Designing a minibinder against tRNA-guanine(15) transglycosylase

The target is tRNA-guanine(15) transglycosylase, or a portion of it: MNSDIRKARTIANYQFGSGAGHALFPDDATIRLSTSGRIRQILRNEERIATLRADDNQFTLGKIGALRLHAFLPHPEMRVTVNSDSAPFVLQGKTAFARHVVGVDPRIRSGDEVLVVDCEDNLLATGEACLSASELLSFDRGMGVDVRVGLYAASSSSSLGATPSDLISSSSSLNA

The starting binder has 63 residues: GPLTEDQRKDEFAKSENKVISKVVELMYELVRRAERGEVSPAEHERQYSGYEAILAFLRELKN

The site centres on a target helix bearing R6, K7, T10, I11 and Y14, with R38, N57 and R109 nearby. It offers positive charges around a partly nonpolar surface, and the binder lays two helices against it. All structures and binding effects described here are inferred by computation, and none is measured. Each step alters the parent, meaning the best design so far.

Step 1 makes two changes in the binder's first helix, K9Q and M27A, and predicted binding is far weaker. In the parent, K9 has no steady partner, while M27 rests against target K7 and T10. The variant cannot be placed reliably on the target, so its contacts offer no explanation, and this step cannot divide the blame. Neither change is kept.

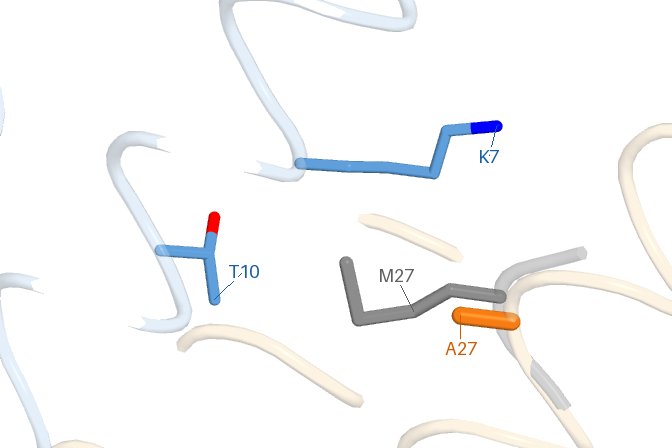
M27A beside target K7 and T10, with the old side chain gray, the new one orange and target residues blue. In every panel, a dashed line is a polar contact in that particular model; only those that persist from model to model count as bonds in the text.

Step 2, L55M in the second helix, is predicted to be beneficial. Leucine only grazes target T10 and Y14, whereas methionine settles against both. Its longer, unbranched side chain probably reaches across a gap that leucine leaves open. The parent now carries M55.

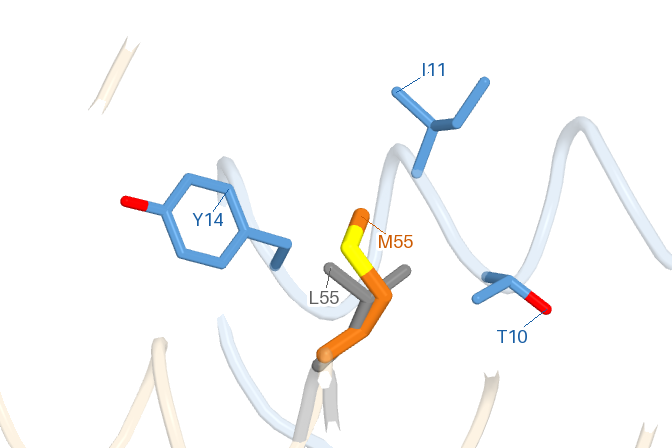
L55M with target T10, I11 and Y14.

Step 3 tries R59F, which is predicted to be neutral. Arginine hydrogen-bonds to the backbone of target Y14 and Q15 and lies against Y14 and G17. Phenylalanine gives up those bonds but adds contact with target F16, while binder K62 takes over the backbone bonds and M55 reaches target I11. Gains and losses seem to cancel, and the parent stays.

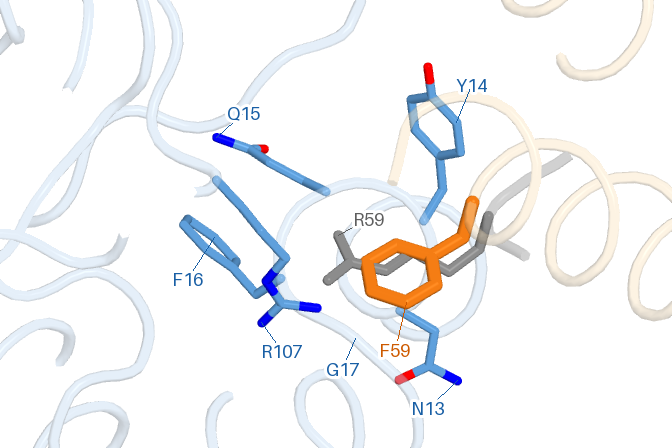
R59F with target Y14, Q15, F16 and G17.

Step 4 makes M27A alone, and predicted affinity falls steeply. Methionine covers target K7 and T10, but alanine's single methyl group hardly reaches K7. Binder Y48 also loses its hydrogen bond to the target K7 backbone. Lysine has a long hydrocarbon stem, and covering it appears to take a sizeable nonpolar side chain. This change, which could by itself account for step 1, is discarded.

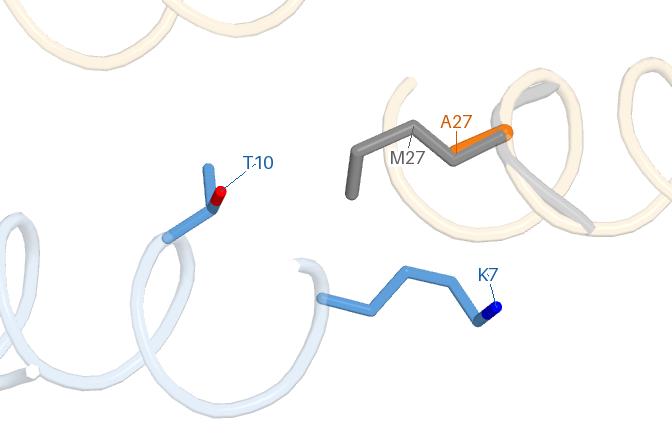
M27A with target K7 and T10.

Step 5 pairs M27I with R59Y and is predicted to improve binding. Isoleucine keeps the contact with target K7, though not T10. Tyrosine lies against target Y14 and G17 without arginine's backbone bonds, and binder K62 picks up the one to Y14. Both new side chains have the bulk to cover nonpolar surface, but neither is tested alone, so the credit belongs to the pair. Both pass into the parent.

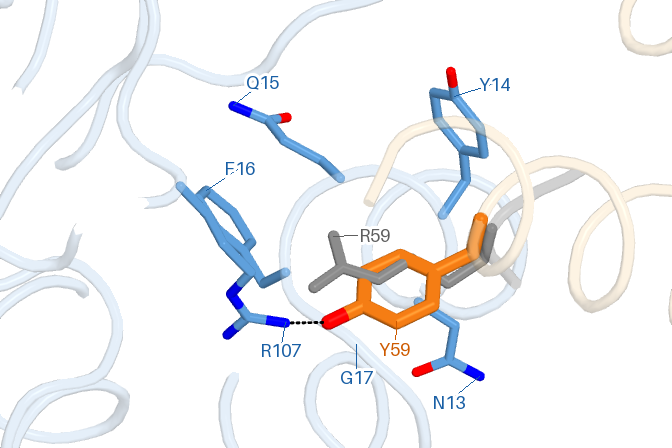
R59Y with target Y14, Q15, F16 and G17.

Step 6, I20F, leaves predicted affinity about level. Isoleucine touches target Y14, and the ring extends to I11 and N57 as well. Binder N17 gains a hydrogen bond to the target D56 backbone, but binder E16 and Y48 lose theirs to target Y14 and the R6 backbone, respectively. Touching more residues need not help when neighbouring interactions are traded away. The parent keeps I20.

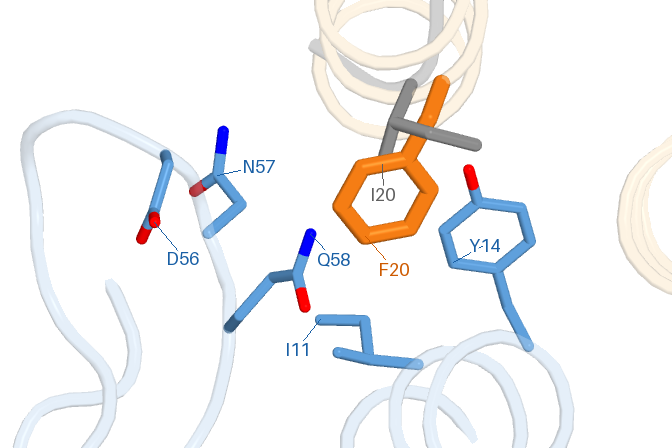
I20F with target I11, Y14 and N57.

Step 7 introduces E45Q, which is predicted to be deleterious. Glutamate forms a salt bridge with target R6, and glutamine retains only a hydrogen bond. Because the two side chains are nearly the same shape, the comparison points to the negative charge as the useful feature. E45 stays.

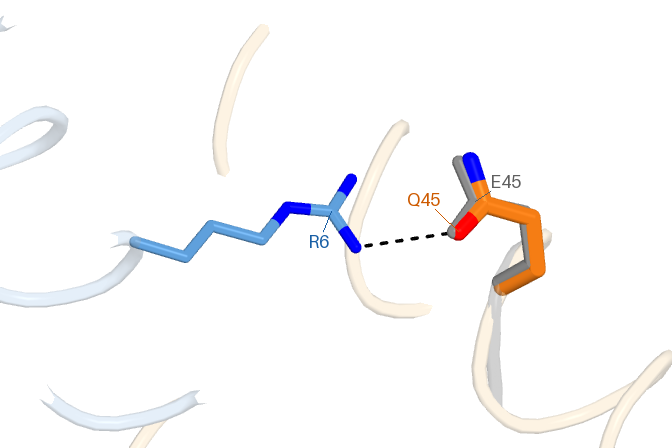
E45Q with target R6.

In step 8 the change is N17R, and predicted binding is weaker. Asparagine sits against target D56, whereas arginine lies along target Q58 and forms a salt bridge with D112. Other contacts are gained too, but binder Y48 loses hydrogen bonds to target T10 and the R6 backbone. The new bridge may not repay those losses and the cost of ordering a flexible side chain. The change is dropped.

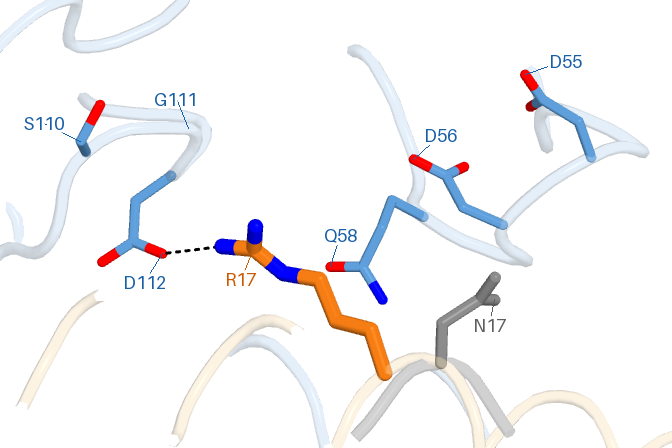
N17R with target D56, Q58 and D112.

Step 9 combines E25I and Y59F and is predicted to be severely damaging. Isoleucine cannot keep glutamate's salt bridge to target R38 and scarcely meets that residue. Phenylalanine preserves the contacts with target Y14 and G17 and adds F16. Since F59 is tolerated in step 3, the lost bridge is the likelier cause, though it is not isolated here. The parent is unchanged.

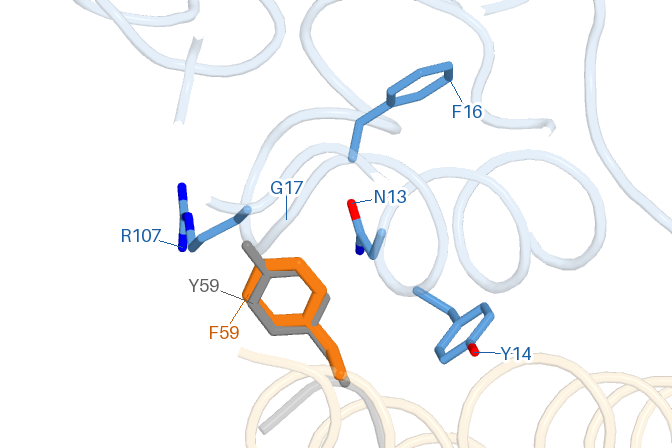
Y59F with target Y14, F16 and G17.

With E45K and Y59R in step 10, predicted affinity falls sharply. Lysine loses the salt bridge to target R6 and finds no stable partner, plausibly because like charges repel. Arginine regains its bonds to the backbone of target Y14 and Q15, while binder Y48 and K62 lose hydrogen bonds. The charge reversal fits the lesson of step 7, but undoing part of step 5 may also contribute. Both changes are set aside.

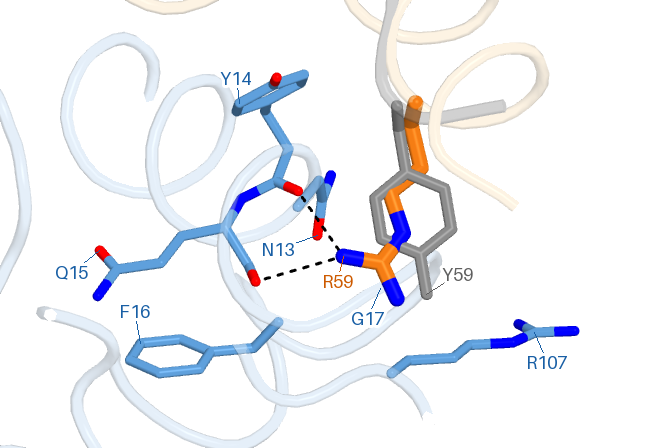
Y59R with target Y14, Q15 and G17.

Step 11, S21N, is predicted to be tolerated, without clear gain. Both residues hydrogen-bond to target N57, and asparagine also reaches the D55 backbone. Elsewhere binder N17 gains a bond to the target backbone and Y48 loses one. Either small polar side chain seems adequate, and S21 remains.

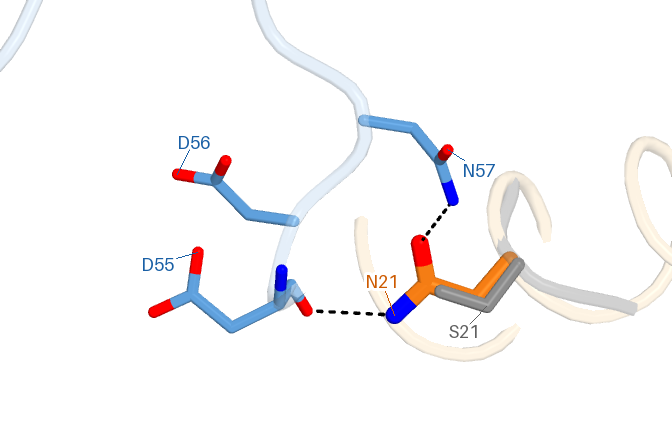
S21N with target D55, D56 and N57.

Step 12 makes L58I, which is predicted to impair binding. Both isomers contact target Y14, and the only loss is binder Y48's bond to the target R6 backbone, which also vanishes in neutral steps. The contacts therefore do not explain the result. Isoleucine's branch near the backbone may suit this helical position less well. Leucine is retained.

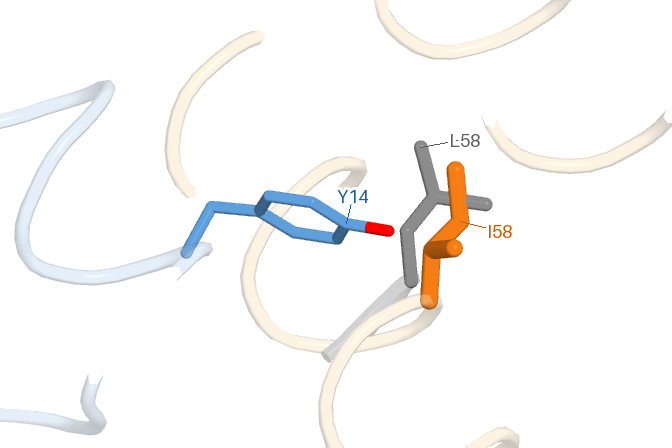
L58I with target Y14.

Step 13 makes I20A, and predicted affinity rises. Alanine still touches target Y14, which now hydrogen-bonds to the binder backbone at E16 and N17 in place of the E16 side chain. Binder K9 gains contact with target R109, while E16 loses its salt bridge there. A smaller side chain may let the first helix settle more snugly around target Y14, although the neutral I20F shows that size alone does not decide the outcome. A20 joins the parent.

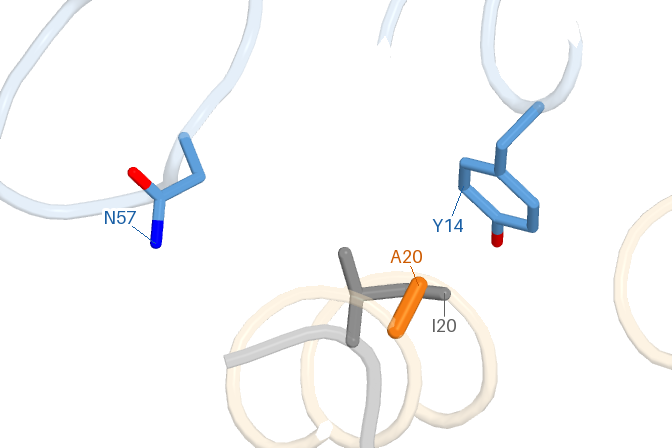
I20A with target Y14 and N57.

Step 14 brings A20Y together with E25H, and predicted binding weakens. Tyrosine contacts target Y14 and N57 and bonds to the N57 backbone. Histidine loses both the salt bridge to target R38 and the hydrogen bond to N57, and binder K9 and A13 lose touch with target R109. Added bulk, lost charge or both could be responsible. Neither change is carried forward.

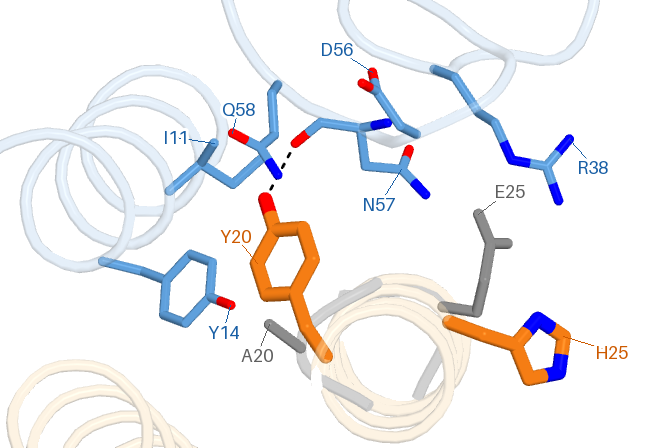
A20Y and E25H with target Y14, R38 and N57.

Step 15, D10T, is predicted to be neutral. Aspartate leans on target R109 and hydrogen-bonds to the S110 backbone, while threonine only brushes them. New hydrogen bonds from binder N63 and the K62 backbone to target R109 may compensate. The parent keeps D10.

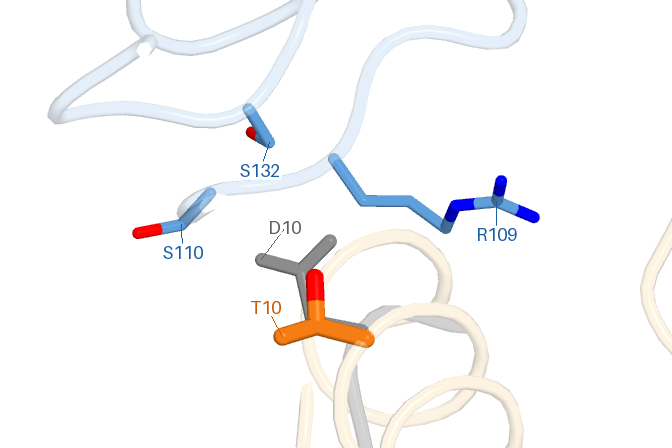
D10T with target R109, S110 and S132.

Step 16 tries N63Q, and predicted binding is essentially unchanged. Asparagine hardly reaches target R107, whereas the longer glutamine rests against it and forms a hydrogen bond. An exposed bond at a chain end competes with water and restricts motion, which may be why it adds so little. The change is not adopted.

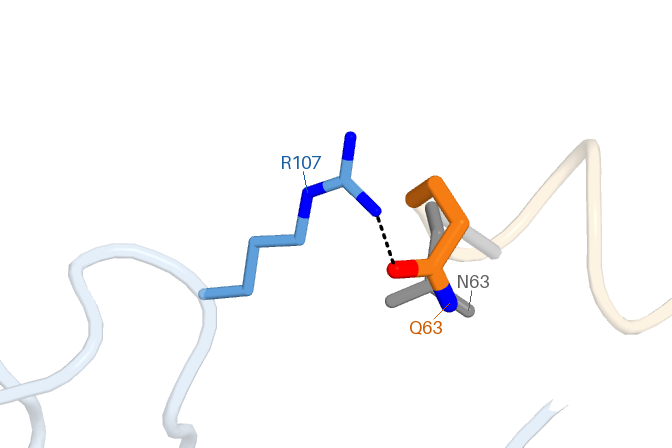
N63Q with target R107.

The best design overall comes from step 13, carries I20A, M27I, L55M and R59Y, and is predicted to bind far more strongly than the start. Its sequence is: GPLTEDQRKDEFAKSENKVASKVVELIYELVRRAERGEVSPAEHERQYSGYEAIMAFLYELKN

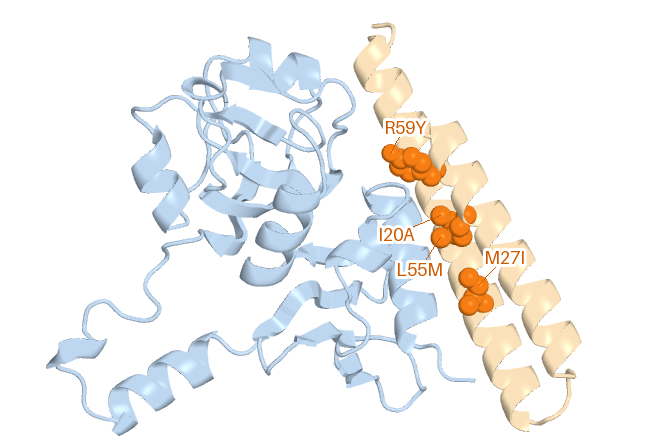
The whole final complex, with the target pale blue, the binder pale orange and side chains that differ from the start as orange spheres.

The predictions favor a binder that covers the target helix with nonpolar side chains and meets the nearby arginines with acids. Around target Y14, they favor alanine at binder position 20, methionine at 55 and leucine at 58, with tyrosine at 59 supported only together with isoleucine at 27. Position 27 needs nonpolar bulk against target K7. Glutamates belong at binder positions 45 and, on less direct evidence, 25, facing target R6 and R38. Binder V24, Y28, Y48 and E52 also sit in the confidently modelled interface, though no step tests them.

Binder positions 10, 21 and 63 accept the polar alternatives tried. The predictions disfavor alanine at 27, isoleucine at 58, arginine at 17, and loss of the negative charge at 45 or, probably, 25. An added contact is best judged together with what the rest of the interface gives up.